# Editing a minibinder against the copper-sensing repressor CsoR

The starting design is a 67-residue minibinder that lays its first helix along a helical face of CsoR, a copper-sensing transcriptional repressor from Bacilli.

Target sequence: MEKHNEHKTLNHKSSKEKDQITNRLKRIEGQVRGIQNMVENDRYCVDILVQISAVQAAMKNVALHLLEDHAHHCVADAIKSGDGEQAISELLDVFKKFTKS

Starting design: PSRKDILEEQALEELIIMIRNHRQIAELYANGDDADTPRRIAENERLADEAEARFAEIMRQIAELNQ

Predicted complex (target, then binder):
């Protein structure tokens, strides 16, 4: 008999928070399908690039939403364990990756 | 809680403010569609800049505790 380890969740997400993230990703999925159709229909490349730019901004929004949720829940718990300085450093490093593009 | 613990909590609060305002800026670039969009972007940028300044000062104070 094979056993699948349920791995420990590293995120403290409610069902509502998960729905918010997945709904945003579903919208992005539709936007990507729209870009695919524009390419298939030989639409002007600048119009396609504008849509790609909108997708990039939407993905950044998802990333920062996840980072905010992570910061709010997991880092606060890490401070209780005495790792506040490390949590600050890790958060800042990730934050910079999503605000420098 | 120690002085360092208090400062670290405050620094994390400022980071959360920075993240939240940049998330809203990304939302406004992705979906903003009215005459107020530029003003809302600028307001979120201001709030993020103010939080960054407070964060930098808190980190300076933490560094002084380590000396």

The binder's Leu12, Leu15, Ile16 and Ile19 meet a largely nonpolar stretch of the target that includes Leu67, Ala71, Val75, Ile88 and Phe95. Binder Arg20 and Arg23 form salt bridges with target Glu68, while Phe55 and Met59, on the binder's second helix, rest against target Ile88.

All structures and outcomes here come from computer prediction, not from laboratory measurement. Each candidate is compared with the parent sequence, the best design up to that point.

## Leucine 15 to tyrosine

Is the binder worse than the parent sequence after editing leucine 15 to tyrosine?

Prediction: Yes, it binds far worse. Binder Leu15 sits against target Ile88, whereas tyrosine reaches target Leu67, Ala71, Leu91 and Phe95 and hydrogen-bonds to the Leu91 backbone. Meanwhile, binder Leu12 and Ile16 lose touch with target Ile88 and Ala71, respectively. The bulky, polar-tipped ring may disturb the surrounding fit. Leucine stays.

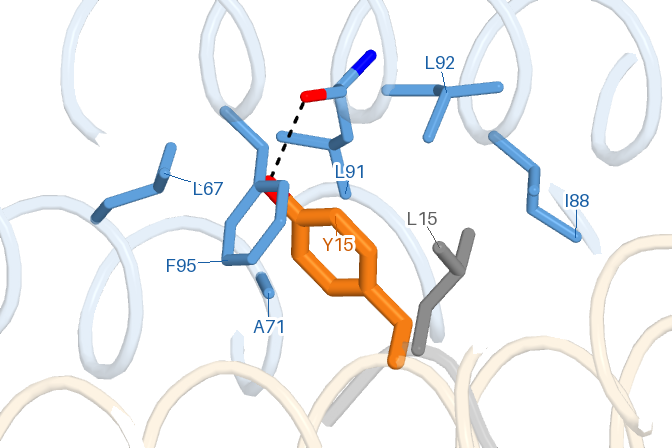
Leucine 15 to tyrosine is shown near target Leu67, Ile88, Leu91 and Phe95, with the old side chain gray, the new one orange and target residues blue. Here and below, any dashes link polar atoms that lie close in one sampled model; the text follows the consensus of the predictions, so the two can differ.

## Glutamate 8 to alanine, glutamate 27 to glutamine

Is the candidate with these two edits worth pursuing?

Prediction: Not for binding, which is essentially unchanged. Alanine removes a negative charge near target Glu85 and keeps contact with Gly84, but gives up Ile88. Glutamine loses the salt bridge to target Arg24 and the hydrogen bond to Asn61. Relieved repulsion may offset these losses, or neither position may matter much. Neither edit is kept.

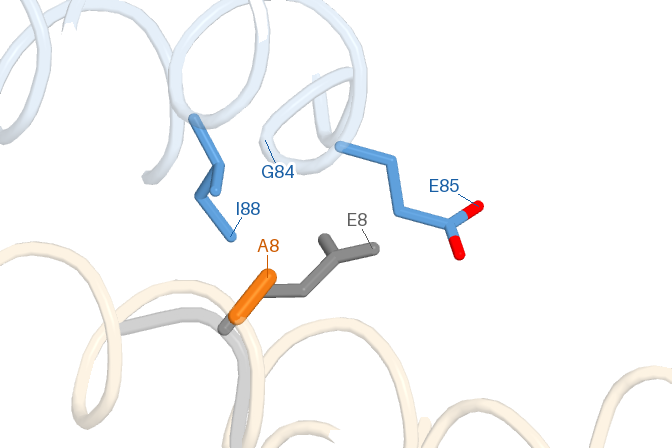
Glutamate 8 to alanine is shown beside target Gly84, Glu85 and Ile88.

## Arginine 23 to lysine

Can arginine 23 to lysine be regarded as beneficial for engaging the target?

Prediction: Yes, it is beneficial. Like arginine, lysine lies against target Leu64 and His65 and pairs with Glu68. Its backbone now also hydrogen-bonds to target Asn61, which loses its bond to binder Glu27. The slimmer side chain may let the helix settle more comfortably. Lys23 joins the parent sequence.

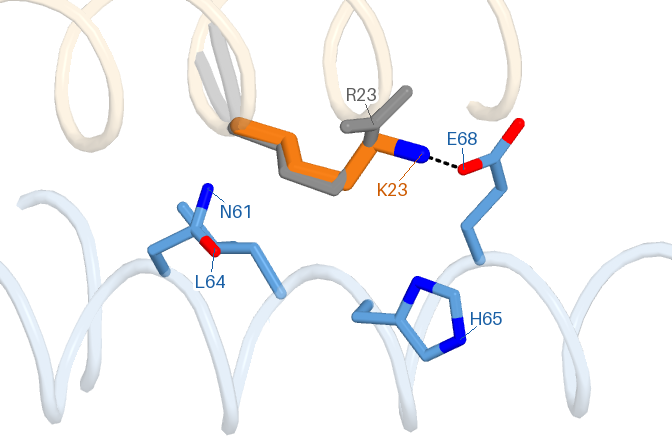
Arginine 23 to lysine is shown with target Asn61, Leu64, His65 and Glu68.

## Leucine 15 to aspartate, isoleucine 19 to phenylalanine

Does this candidate bind worse than the parent sequence?

Prediction: Yes, far worse, and it has no reliable bound arrangement from which to read new contacts. In the parent, binder Leu15 touches target Ile88, and Ile19 touches Leu67, Glu68 and Phe95. Burying a charge in these oily surroundings is probably costly, and the larger ring may crowd them, but the effects cannot be separated. Both edits are dropped.

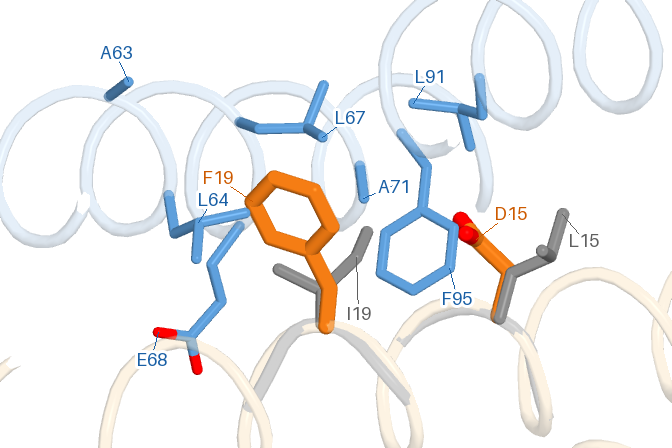
Leucine 15 to aspartate and isoleucine 19 to phenylalanine are laid onto the earlier design's pose, near target Leu67, Glu68, Leu91 and Phe95.

## Aspartate 5 to glutamine, tyrosine 29 to arginine

Is this pair of edits worth pursuing for binding?

Prediction: Yes, the candidate binds better. Binder Asp5 only grazes target Gly82, while the longer, neutral glutamine rests on Ile79. Binder Glu8 also gains contact with target Ile79 and a hydrogen bond to the Glu85 backbone. Arginine, like the tyrosine before it, scarcely reaches target Ala57. The contacts suggest a gain around position 5, though neither edit is tested alone. Both are carried forward.

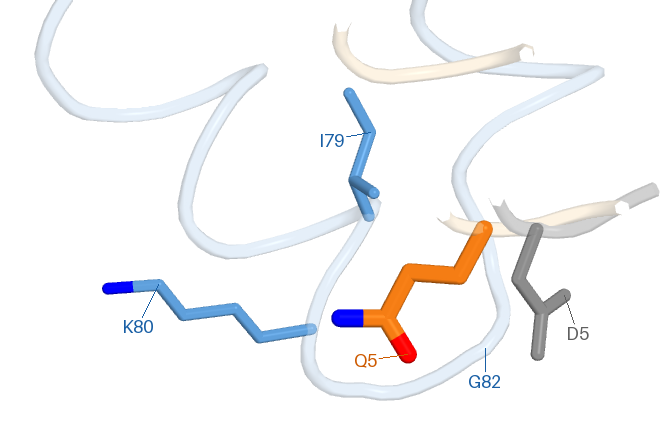
Aspartate 5 to glutamine is shown near target Ile79, Lys80 and Gly82.

## Leucine 12 to methionine, isoleucine 19 to leucine

Do these edits benefit engagement of the target?

Prediction: No, they are strongly detrimental. Methionine keeps target Val75, Ala76 and Ile79 but loses Ala71. Leucine at binder position 19 keeps target Leu67 and Phe95 but loses Leu64, Glu68 and Leu91. Both replacements are hydrophobic, so side-chain shape appears to matter here. The parent sequence stands.

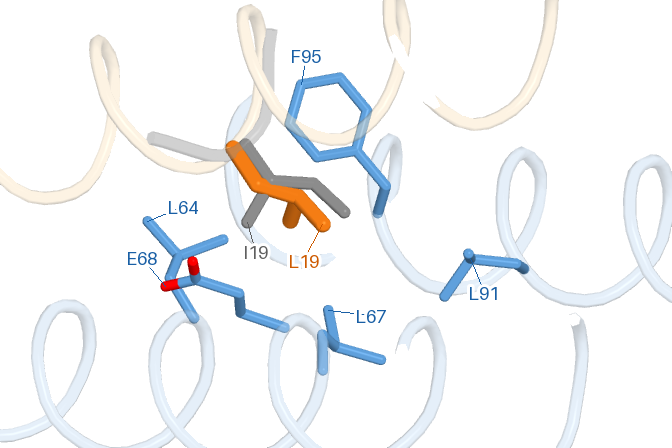
Isoleucine 19 to leucine is shown among target Leu64, Leu67, Glu68, Leu91 and Phe95.

## Isoleucine 19 to glycine, isoleucine 62 to valine

Is the binder worse with these edits than without them?

Prediction: Yes, it binds far worse. Glycine has no side chain to fill the space of binder Ile19 and only brushes target Leu64 and Phe95. Binder Arg20 also loses its hydrogen bond to target His72. Valine retains isoleucine's contact with target Glu85, so the likelier cause is glycine, which leaves a gap and tends to loosen helices. Neither edit is kept.

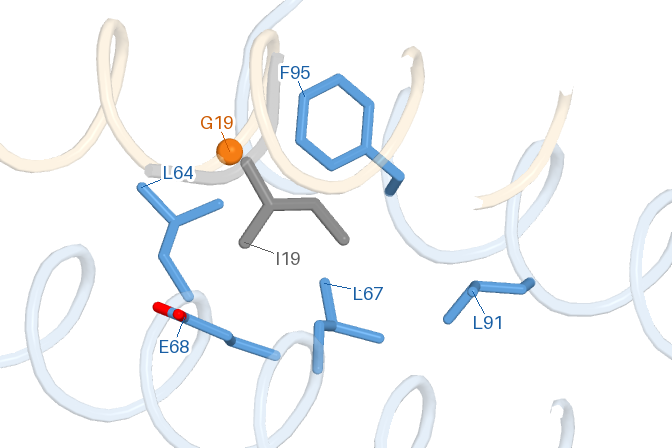
Isoleucine 19 to glycine is shown facing target Leu64, Leu67, Leu91 and Phe95.

## Glutamate 8 to arginine, glutamate 9 to arginine

Is the candidate with both charges reversed worth pursuing?

Prediction: No, it binds worse. Binder Arg8 forms a salt bridge with target Glu85 but loses glutamate's backbone hydrogen bond there and its contact with Ile79. Binder Arg9 leans on Ile79, which Glu9 hardly reaches. Elsewhere, binder Lys4 loses its bridge to target Glu85 and Gln5 leaves Ile79, so the new pairing may merely displace existing interactions. Both glutamates stay.

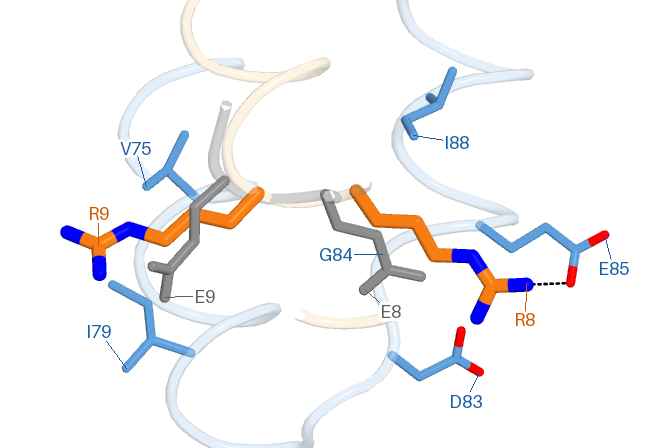
Glutamates 8 and 9 to arginine are shown near target Ile79, Gly84, Glu85 and Ile88.

## Leucine 12 to phenylalanine, isoleucine 19 to valine

Can these edits be regarded as beneficial?

Prediction: No, they are detrimental. Phenylalanine reaches target Leu91 but gives up Ala76 and Ile79. The shorter valine keeps target Glu68 and Phe95 while losing Leu64, Leu67 and Leu91. A larger residue at one site apparently does not compensate for a smaller one at the other. The parent sequence stands.

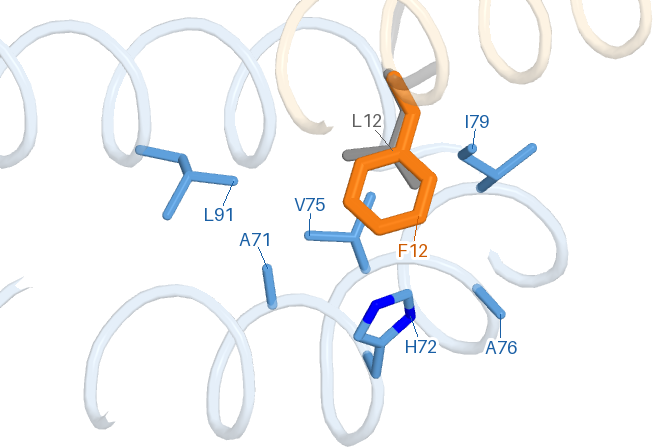
Leucine 12 to phenylalanine is shown with target Ala71, Val75, Ala76, Ile79 and Leu91.

## Asparagine 31 to tyrosine, isoleucine 58 to proline

Is this candidate a worse binder than the parent sequence?

Prediction: No, it binds better. Binder Asn31 hydrogen-bonds to target Arg27; tyrosine instead lies against Arg27, Gln31 and Ala58 and hydrogen-bonds to Gln31. A ring with a polar tip plausibly suits this partly polar patch. Binder position 58 has no lasting target contact before or after, and proline usually strains a helix, so tyrosine is the likelier contributor, though it is not tested alone. Both edits are carried forward.

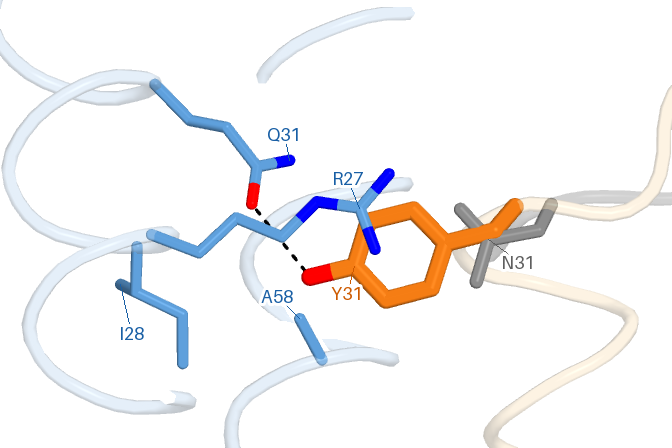
Asparagine 31 to tyrosine is shown beside target Arg27, Ile28, Gln31 and Ala58.

## Glutamate 27 to glutamine

Is glutamate 27 to glutamine, on its own, worth pursuing?

Prediction: Not for binding, which stays about the same. The neutral amide gives up the salt bridge to target Arg24 and only skims Arg24 and Asn61. That bridge therefore seems to contribute little, perhaps because water competes for both charges. Glutamate stays.

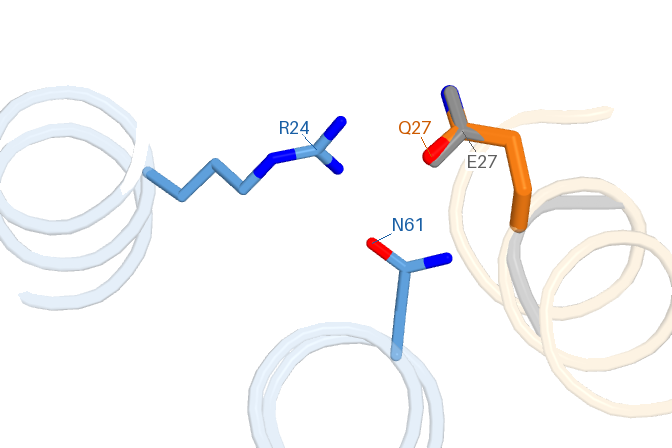
Glutamate 27 to glutamine is shown near target Arg24 and Asn61.

## Glutamate 8 to threonine, glutamate 27 to tyrosine

Do these edits help the binder engage the target?

Prediction: No, they are inconsequential. Threonine keeps target Ile88 but loses Ile79, Gly84 and the hydrogen bond to the Glu85 backbone. Tyrosine forfeits the bridge to target Arg24 and hardly meets Asn61. Both binder positions appear tolerant, and neither edit is kept.

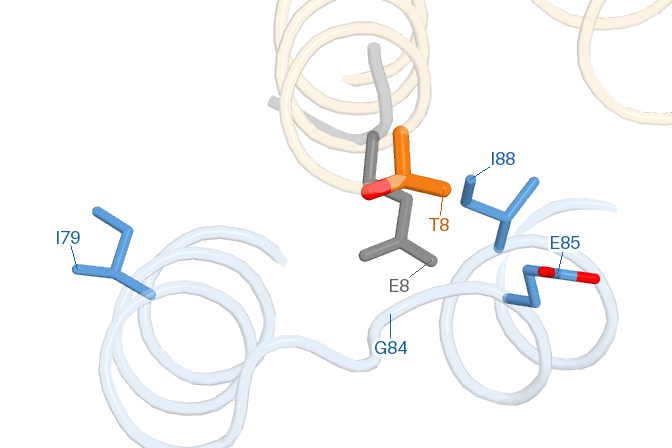
Glutamate 8 to threonine is shown with target Ile79, Gly84, Glu85 and Ile88.

## Glutamine 24 to glutamate, glutamate 45 to tyrosine

Do these edits leave the binder worse than the parent sequence?

Prediction: No, it binds about the same. Neither binder position makes lasting contact with the target before or after, which probably explains why changing their charge and size has little effect. The parent sequence stands.

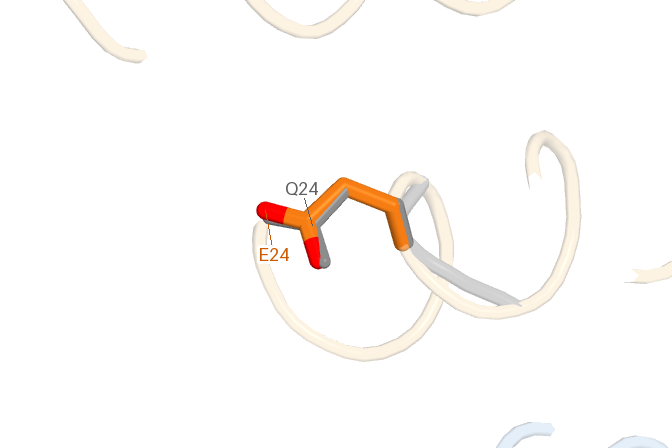
Glutamine 24 to glutamate is shown with no target residue close enough to draw.

## Glutamate 8 to valine, lysine 23 to glutamate

Is this candidate worth pursuing?

Prediction: Not for binding; it is about unchanged. Valine keeps target Gly84 and Ile88 but loses Ile79 and the bond to the Glu85 backbone. Binder Glu23 trades lysine's attraction to target Glu68 for a like-charge approach, yet gains a salt bridge to Arg24 and a hydrogen bond to His65. Its backbone bond to target Asn61 and its packing against Leu64 and His65 persist, and may matter more than charge. Neither edit is kept.

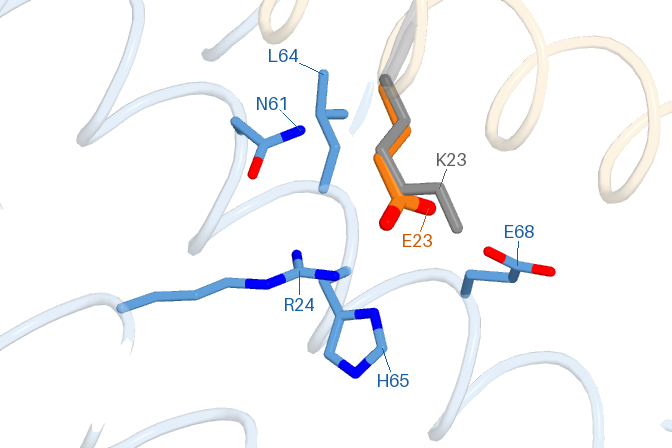
Lysine 23 to glutamate is shown among target Arg24, Asn61, Leu64, His65 and Glu68.

## Methionine 59 to isoleucine

Can methionine 59 to isoleucine be regarded as beneficial?

Prediction: No, it is inconsequential. Binder Met59 rests on target Ile88, which the shorter, branched isoleucine scarcely reaches. This contact from the second helix seems dispensable. Methionine stays.

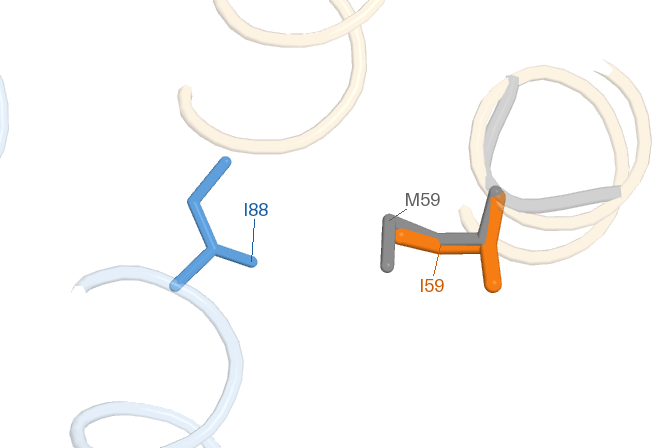
Methionine 59 to isoleucine is shown beside target Ile88.

## Arginine 29 to glutamate, methionine 59 to isoleucine

Is the binder worse than the parent sequence after these edits?

Prediction: No, it binds about the same. Glutamate removes the positive charge near target Lys60 but forms no salt bridge and only grazes Ala57. Isoleucine again draws back from target Ile88. Since that edit is neutral alone, the charge at binder position 29 seems to matter little. Neither edit is kept.

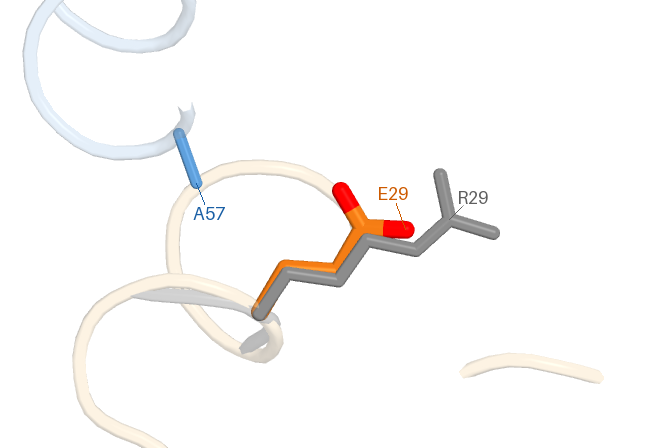
Arginine 29 to glutamate is shown near target Ala57.

## The resulting design

The best design carries aspartate 5 to glutamine, arginine 23 to lysine, tyrosine 29 to arginine, asparagine 31 to tyrosine and isoleucine 58 to proline. It is predicted to bind far better than the starting design, with a confidently modelled interface.

Final design: PSRKQILEEQALEELIIMIRNHKQIAELRAYGDDADTPRRIAENERLADEAEARFAEPMRQIAELNQ

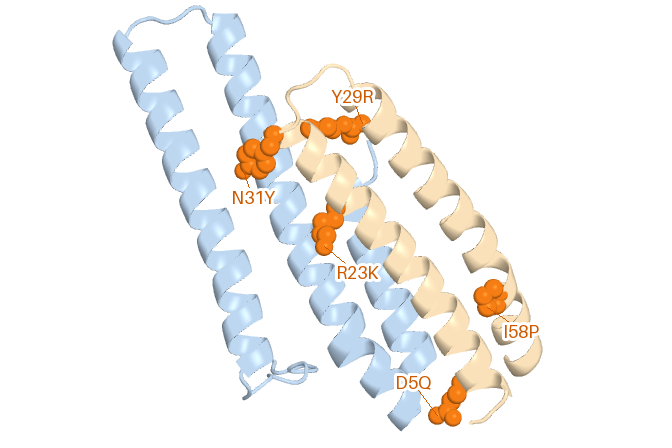
The whole final complex is shown with the target pale blue, the binder pale orange and side chains that differ from the start as orange spheres.

## What CsoR wants from a binder

The predictions favor a helix with closely fitting aliphatic side chains at its center: Leu12 against target Val75, Ala76 and Ile79, Leu15 against Leu91, Leu92 and Phe95, and Ile19 against Leu67, Leu91 and Phe95. Every candidate that alters these positions fares worse, although only position 15 is edited alone. Added bulk, buried charge, smaller side chains and even similar hydrophobic replacements are best avoided there.

Around that center, the predictions favor lysine over arginine at binder position 23, against target Leu64 and His65, with glutamate also tolerated in a paired edit. Gains from paired edits point toward neutral Gln5 on target Ile79 and aromatic Tyr31 against target Arg27, Gln31 and Ala58. Binder positions 8, 27, 29 and 59 accept other side chains, but arginines at both 8 and 9 are disfavored. Overall, the predictions reward preserving the central fit and extending contact at the helix ends more than adding salt bridges.